# Editing a nanobody against a Thauera HdeA/HdeB family protein

Target, an HdeA/HdeB family protein from Thauera: MKIRPFVCSLALCLGLSAPNAGAEPAQGDEMERARCSGIIDLFVAADPALEKDEQALAAAQDRAYVFLMWAHGYLSGRDGIDFARRPLNQDGITALVGEIYAVCRNDEARLFLDAVKEIR

Starting nanobody, numbered sequentially along the chain: QGQLVESGGGLVQPGGSLRLSCADAGDISLILYMAWYRQAPGKERELVAFINLRGRITYADFVKGRFTISRDNAKSTLYLQMNSLKPEDTAMYYCARRDYSNLNKIYWGQGTRVTVSA

A model of the two together, with the target as the first chain:
């Protein structure tokens, strides 16, 4: 399946259900330590217009999905669940990437978790 | 969004140099990245290089140090300096821009032709 720009970049509906129970959950440590520079680099690596290696692209998209779902969940908890405002579809995920980039772009050394708090 | 207009293409001998320019009338504060792509006859369009607003740069492997991407923000212009040109570099060269405010779209120029032959 070909992944379309940003819309399919995270395999949100199609590819994240791999049941691997063996590995330790490194995602918590990564989330707490992640800086905006790392998130911007990850979003660039997940852009199908820039990465042609399909395996590398899919891996980057899967990893970006973790941060995006956490951010979406945080914002929904803060603001109340409202899927009309923040859809979990391609347009909604693309908008969230843009909001993350907007808060991250001028202070890339800041923690991702702190930057997400500034998203309106 | 602003239009992208490429210039600087032409006919050059192997080993020669060209400097491509891309005039960008768009709002610089919206840029996520800009890039050069190329498309040879009968081939897929392929990335040559990209640069983000902070100046982080990536080149395709085939560039091998021969090309340099840069952006002059005061002139709103993206450049591609191409040195040591080879016949396989013959292609239409396209400027591209992605804005963080519209991640569903890449803005493309109309392209400028580069021909490398004796």
């Amino acid at each position: 399946m070909k992944i379309r720009p940003f819309v399919c970049s995270l395999a949100l509906c199609l590819g994240l259900s791999a049941p691997n129970a063996g590995a330790e959950p490194a995602q918590g440590d990564e989330m707490e330590r992640a800086r905006c520079s790392g998130i911007i680099d990850l979003f660039v690596a997940a852009d199908p217009a820039l990465e042609k290696d399909e395996q590398a692209l899919a891996a980057a998209q899967d990893r970006a999905y973790v941060f995006l779902m956490w951010a979406h969940g945080y914002l929904s908890g803060r603001d109340g669940i409202d899927f009309a405002r923040r859809p979990l579809n391609q347009d909604g995920i693309t908008a969230l990437v843009g909001e993350i980039y907007a808060v991250c772009r001028n202070d890339e050394a800041r923690l991702f978790l702190d930057a997400v708090k500034e998203i309106r | 969004q602003g239009q992208l207009v490429e210039s600087g293409g032409g006919l050059v001998q192997p080993g020669g140099s060209l400097r491509l320019s891309c005039a960008d009338a768009g709002d610089i504060s919206l840029i996520l990245y800009m890039a050069w792509y190329r498309q040879a006859p009968g081939k897929e369009r392929e990335l040559v290089a990209f640069i983000n607003l902070r100046g982080r740069i990536t080149y395709a492997d085939f560039v091998k140090g021969r090309f340099t991407i840069s952006r002059d923000n005061a002139k709103s212009t993206l450049y591609l300096q191409m040195n040591s040109l080879k016949p396989e570099d013959t292609a239409m060269y396209y400027c591209a821009r992605r804005d963080y405010s519209n991640l569903n779209k890449i803005y493309w120029g109309q392209g400028t032709r580069v021909t490398v032959s004796a």

Every structure and binding effect described here is computed rather than measured.

## Trial 1: F50R

Problem: Is the F50R variant predicted to lose affinity for the target?

Solution: Yes, a great deal. In the binder's CDR2, F50 rests against target V44 and L50. Arginine probably suits this nonpolar patch poorly, and the variant has no reliable pose. The start remains the best design so far.

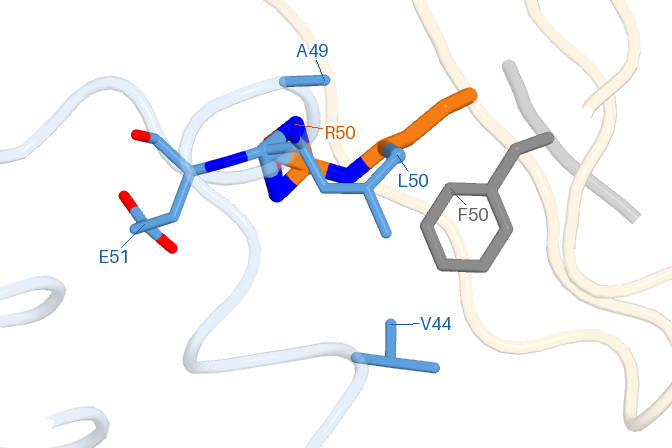
F50R near target V44, A49 and L50, with the old side chain gray, the new one orange and target residues blue. Each close-up shows one of several predicted models, with close polar atoms joined by dashes; the text counts only contacts that most of the models share.

## Trial 2: R98I

Problem: Does R98I tend to improve or spoil predicted binding?

Solution: It spoils it badly. Binder R98, in CDR3, forms a salt bridge with target D47. Isoleucine has no charge to offer, and the binder's placement becomes uncertain.

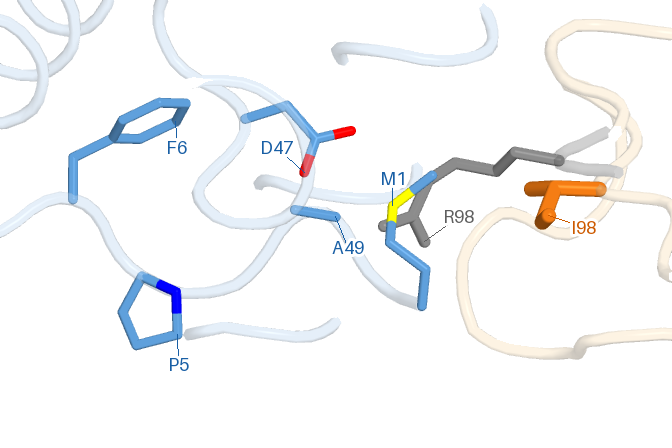
R98I near target D47 and A49.

## Trial 3: I31L/R56Y

Problem: Does I31L/R56Y make this a weaker binder in the model?

Solution: Yes, far weaker, with no dependable pose. Binder I31 has no steady target contact, whereas R56 pairs with target D41. Losing that salt bridge is the likelier cause, though neither edit is tested alone.

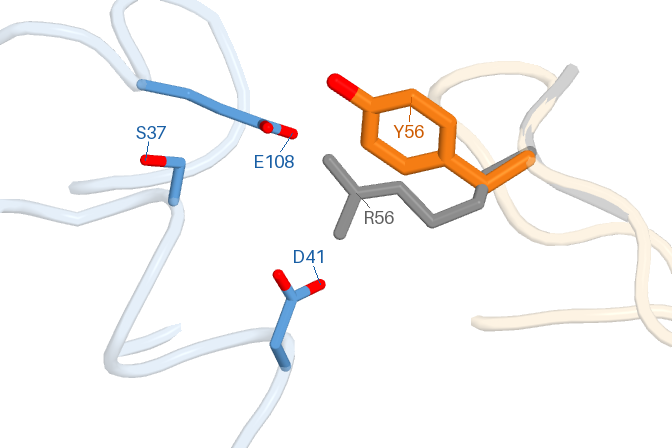
R56Y overlaid on the earlier pose, near target S37, D41 and E108.

## Trial 4: F50R/N104D

Problem: Is the computed effect of F50R/N104D on affinity enhancing, neutral or detrimental?

Solution: Strongly detrimental. Binder N104 only grazes target T94 beforehand, and F50R alone already leaves the pose uncertain. N104D brings no rescue.

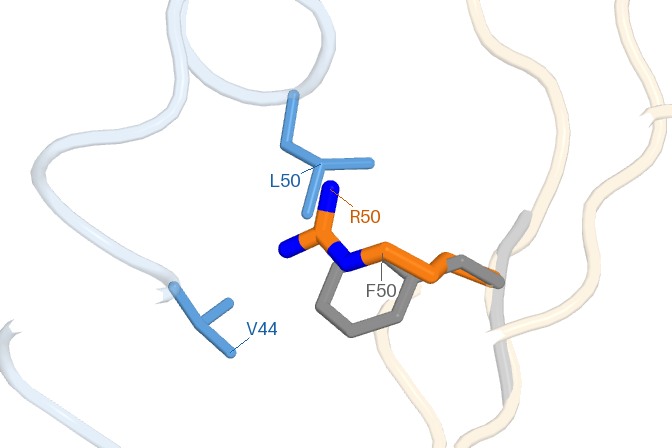
F50R overlaid on the earlier pose, near target V44 and L50.

## Trial 5: L32W/L103S

Problem: Does L32W/L103S bring stronger predicted binding than the best design so far?

Solution: No, it weakens sharply, and no clear pose emerges. Binder L32 lies against target Y101, and binder L103 against target T94 and V97. Tryptophan may crowd the first site, while small, polar serine may leave the second uncovered.

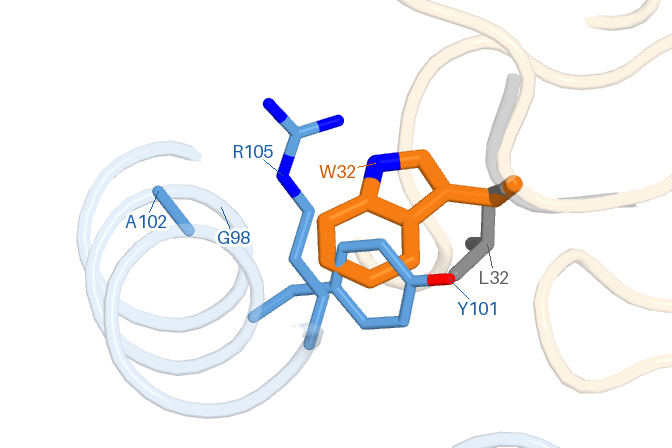
L32W overlaid on the earlier pose, near target G98, Y101 and R105.

## Trial 6: R98L

Problem: Is the R98L variant expected to lose affinity?

Solution: Yes, heavily, and it cannot be placed reliably. Leucine fares like isoleucine, suggesting that nonpolar bulk cannot replace the salt bridge to target D47.

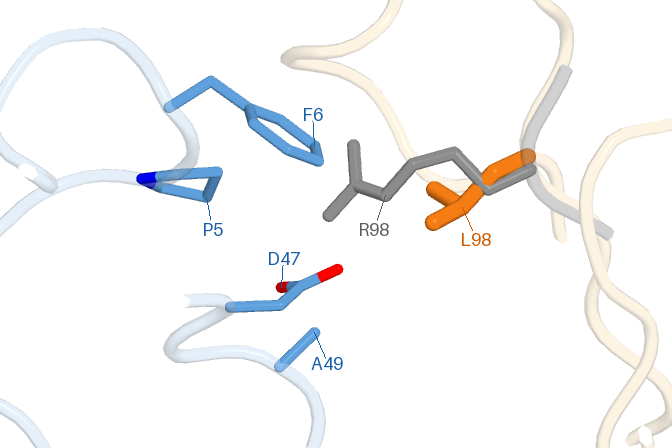
R98L overlaid on the earlier pose, near target D47 and A49.

## Trial 7: R98L/N104I

Problem: Would you expect R98L/N104I to improve or spoil modelled binding?

Solution: It spoils it severely. Target D47 again loses its charged partner, and a nonpolar side chain near target T94 does not restore a credible pose.

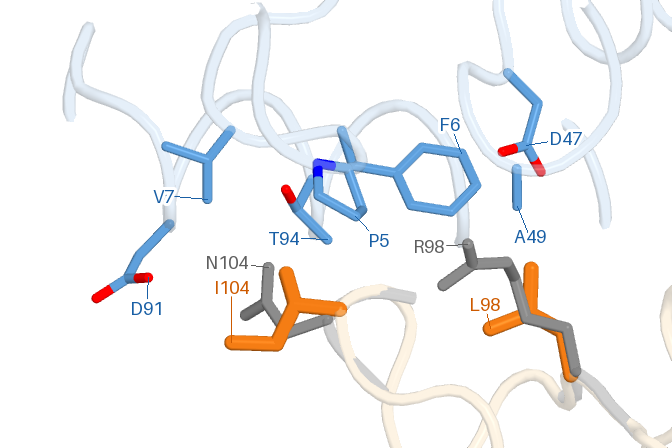
R98L/N104I overlaid on the earlier pose, near target D47, D91 and T94.

## Trial 8: F50R/N104R

Problem: Does F50R/N104R make predicted binding weaker?

Solution: Yes, much weaker, with the pose unresolved. The ring covering target V44 and L50 is gone, and a positive charge at binder position 104 fails to compensate, just as a negative one does.

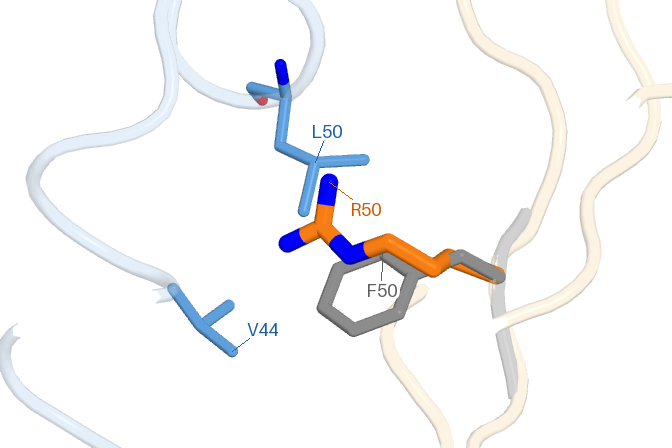
F50R overlaid on the earlier pose, beside target V44 and L50.

## Trial 9: R54K/L103D

Problem: How would you classify R54K/L103D for predicted affinity: enhancing, neutral or detrimental?

Solution: Highly detrimental, leaving no trustworthy pose. Binder R54 forms a salt bridge with target E108, which the shorter lysine may reach less easily. L103D may also cost by putting a charge against nonpolar target V97.

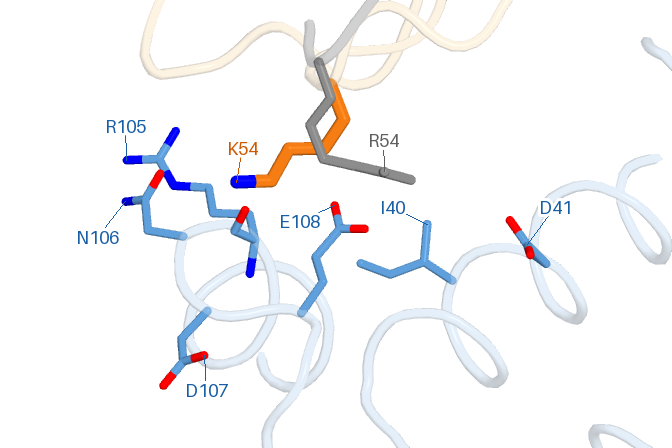
R54K overlaid on the earlier pose, near target I40, D41 and E108.

## Trial 10: I28P/L32I

Problem: Does I28P/L32I give stronger computed binding than the best design so far?

Solution: Yes, far stronger, and both edits are carried forward. Binder position 28 still makes no steady contact, and I32 keeps the packing against target Y101. The new contacts appear in CDR2: N52 hydrogen-bonds to target D41 and meets target V44, while L53 settles against target I40. Rigid proline and beta-branched isoleucine may reshape CDR1 so that the neighbouring loop sits better, but their shares cannot be separated.

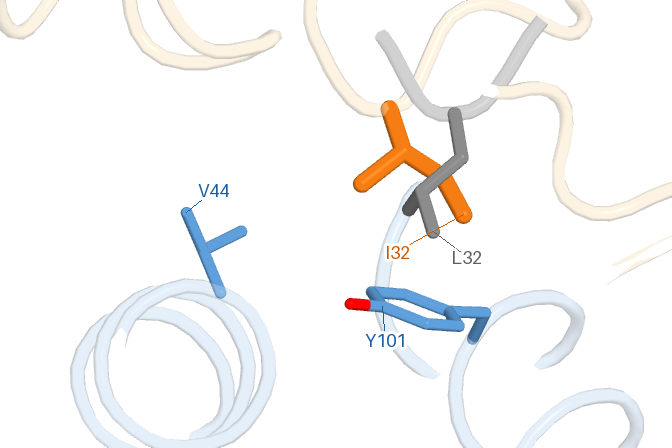
L32I near target V44 and Y101.

## Trial 11: L53I/R56K

Problem: Does the L53I/R56K variant lose modelled affinity?

Solution: Yes, it does. Binder K56 preserves the salt bridge to target D41, but I53 leaves target I40 and only brushes target E108. Binder N52 and R54 lose packing too, suggesting that CDR2 needs shape as well as charge.

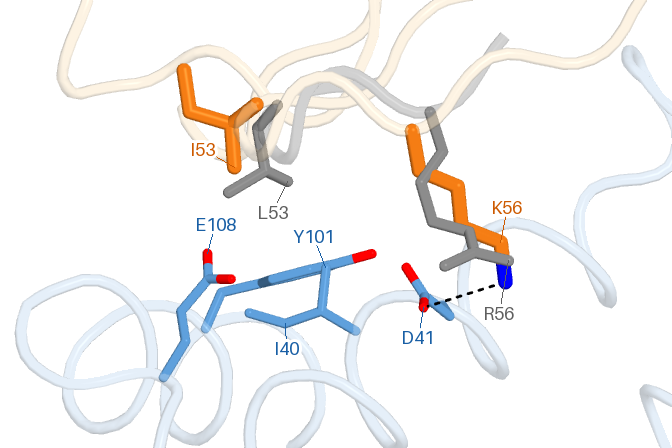
L53I/R56K near target I40, D41 and E108.

## Trial 12: N52D

Problem: Does N52D tend to improve or spoil computed binding?

Solution: It improves it, and the edit is kept. Binder N52 hydrogen-bonds to target D41, whereas D52 sets a like charge beside it, which would normally repel. The contacts do not explain this gain.

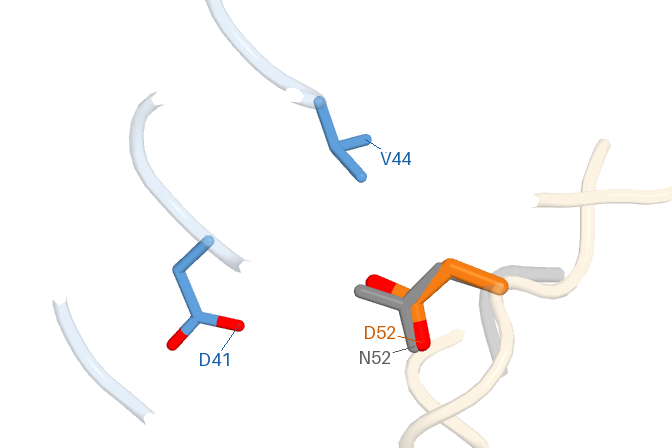
N52D near target D41 and V44.

## Trial 13: T58S/Y100D

Problem: Is T58S/Y100D predicted to make a weaker binder?

Solution: No, a stronger one, so both edits stay. Binder position 58 has no steady contact either way. Binder Y100 lies against target Y101, A102 and R105, while D100 merely skims R105. Attraction to that arginine may offset the lost packing, but neither edit is isolated.

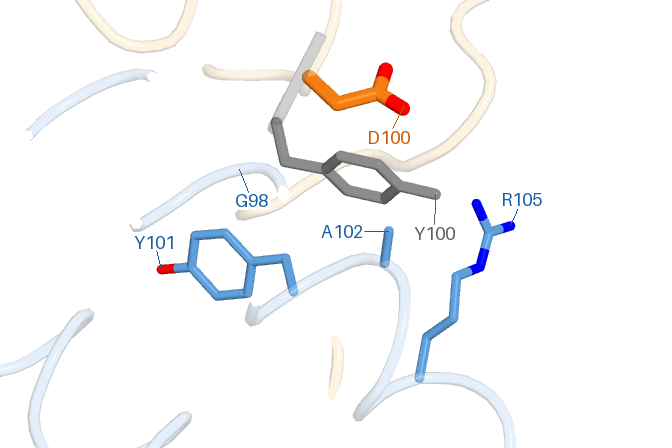
Y100D near target Y101, A102 and R105.

## Trial 14: L30R/I32W

Problem: Is L30R/I32W enhancing, neutral or detrimental for modelled affinity?

Solution: Detrimental. Beyond target Y101, the tryptophan reaches target F43, V44 and V97 and hydrogen-bonds to target D47. However, the pose shifts and binder Y33 loses its hold on that aspartate. Binder R30 also presses a like charge against target R105. Either cost may outweigh the added contacts.

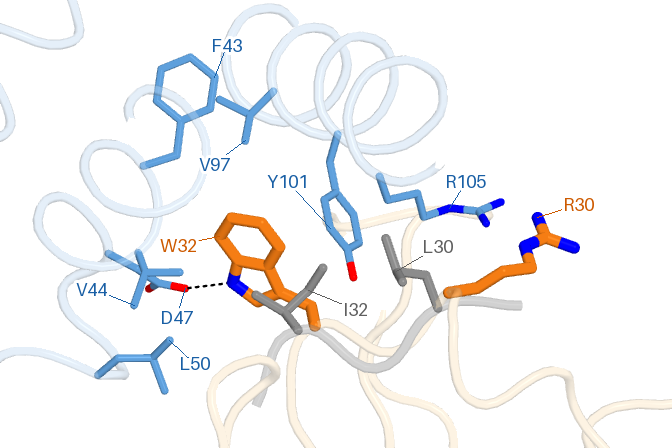
L30R/I32W near target F43, V44, D47, V97, Y101 and R105.

## Trial 15: Y33R/R98G

Problem: Does Y33R/R98G bring stronger predicted binding than the best design so far?

Solution: No, it weakens greatly, with no convincing pose. Binder Y33 hydrogen-bonds to target D47 and touches target L50, while binder R98 pairs with the same aspartate. An arginine at position 33 apparently cannot stand in for both.

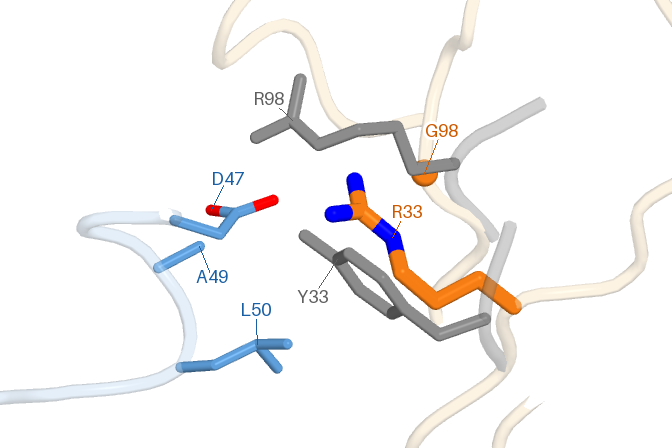
Y33R/R98G overlaid on the earlier pose, near target D47, A49 and L50.

## Trial 16: L30D/L103H

Problem: Does the L30D/L103H variant lose computed affinity?

Solution: Yes, it does. Binder D30 gains a backbone hydrogen bond to target R105. But where binder L103 covers target T94, V97 and Y101, histidine hardly reaches T94, and binder D52 slips off target V44. Lost packing is the plausible cause.

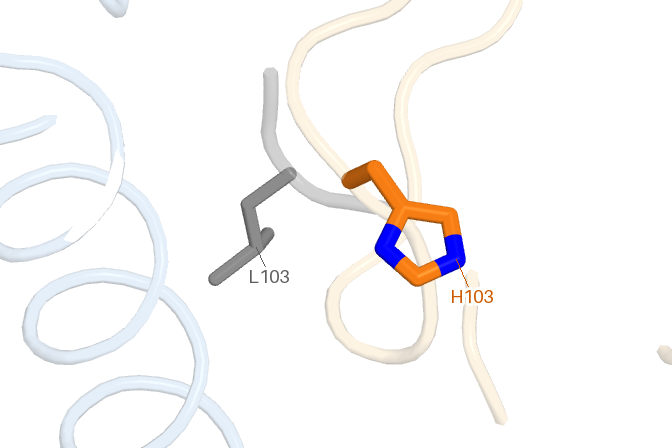
L103H with the old binder overlaid on the new pose and no target residue close enough to draw.

## Trial 17: L30M

Problem: Would you expect L30M to improve or spoil predicted binding?

Solution: It seems to do neither, so binder L30 stays. Leucine and methionine both just brush target R105, suggesting that this peripheral position tolerates a similar side chain.

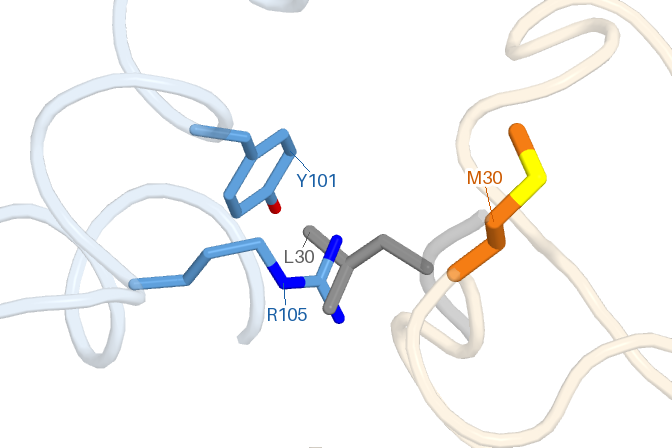
L30M near target Y101 and R105.

## Trial 18: L30E/R54H

Problem: Does L30E/R54H make this a weaker binder in the model?

Solution: Yes, far weaker. Binder R54 now lies along target S37, I40, D41 and E108, forming salt bridges with both acids. Histidine, shorter and mostly neutral, still touches I40 and E108 but forms neither bridge, which probably drives the loss. Binder E30 gains a backbone hydrogen bond to target R105, while binder D52 loses contact with target V44.

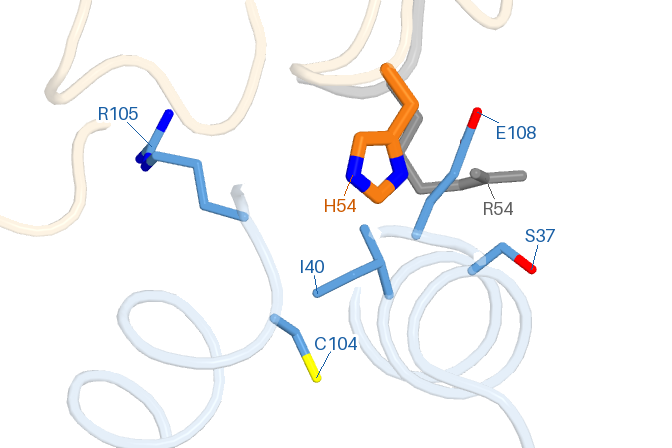
R54H with the old binder overlaid on the new pose, near target S37, I40 and E108.

## Trial 19: Y33L/R54K

Problem: Is the predicted effect of Y33L/R54K on affinity enhancing, neutral or detrimental?

Solution: Severely detrimental, and the pose is uncertain. Leucine lacks the hydroxyl that binder Y33 offers target D47, and lysine may not span target D41 and E108 as arginine does. Either edit could be responsible.

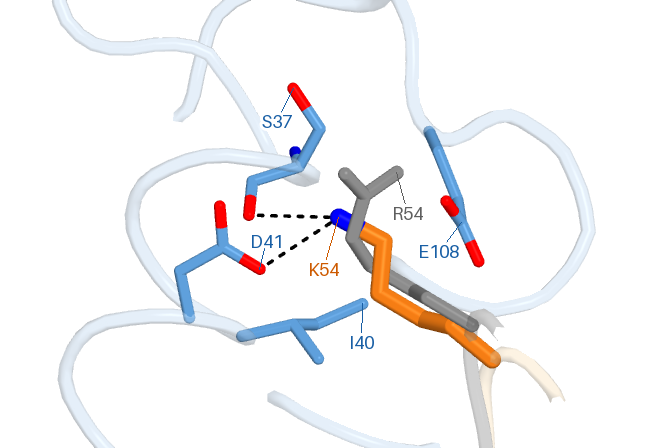
R54K near target S37, I40, D41 and E108.

## The final design: I28P/L32I/N52D/T58S/Y100D

The best design overall comes from trial 13. It has a confidently modelled interface and is predicted to bind far better than the start.

Final sequence: QGQLVESGGGLVQPGGSLRLSCADAGDPSLIIYMAWYRQAPGKERELVAFIDLRGRISYADFVKGRFTISRDNAKSTLYLQMNSLKPEDTAMYYCARRDDSNLNKIYWGQGTRVTVSA

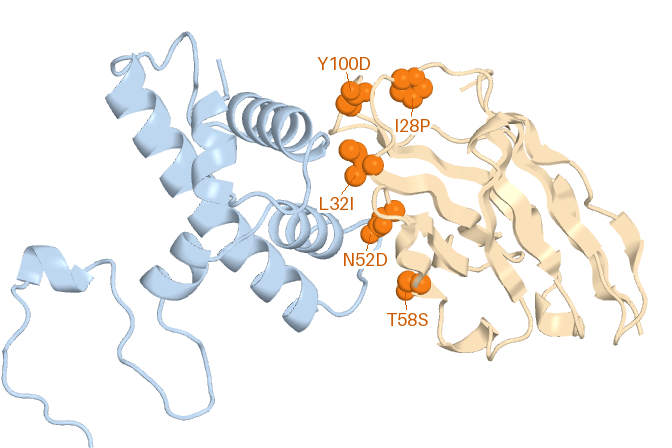
The final complex, with the target pale blue, the binder pale orange and side chains that differ from the start as orange spheres.

## What this target wants from a binder

The predictions favor positive charge facing the target's acids: binder R98 at target D47, binder R56 at target D41, and binder R54 between target D41 and E108. Binder Y33 adds a hydrogen bond to target D47.

They also favor fitted nonpolar side chains: binder F50 on target V44 and L50, binder L53 on target I40, binder I32 on target Y101, and binder L103 across target T94, V97 and Y101. The evidence is cleanest for F50 and R98, each edited alone; the rest relies on paired edits.

The predictions argue against arginine at binder position 50, uncharged replacements at 98 and, less certainly, tryptophan at 32 or polar residues at 103. They favor keeping binder P28, D52, S58 and D100, although direct contacts do not establish what each contributes.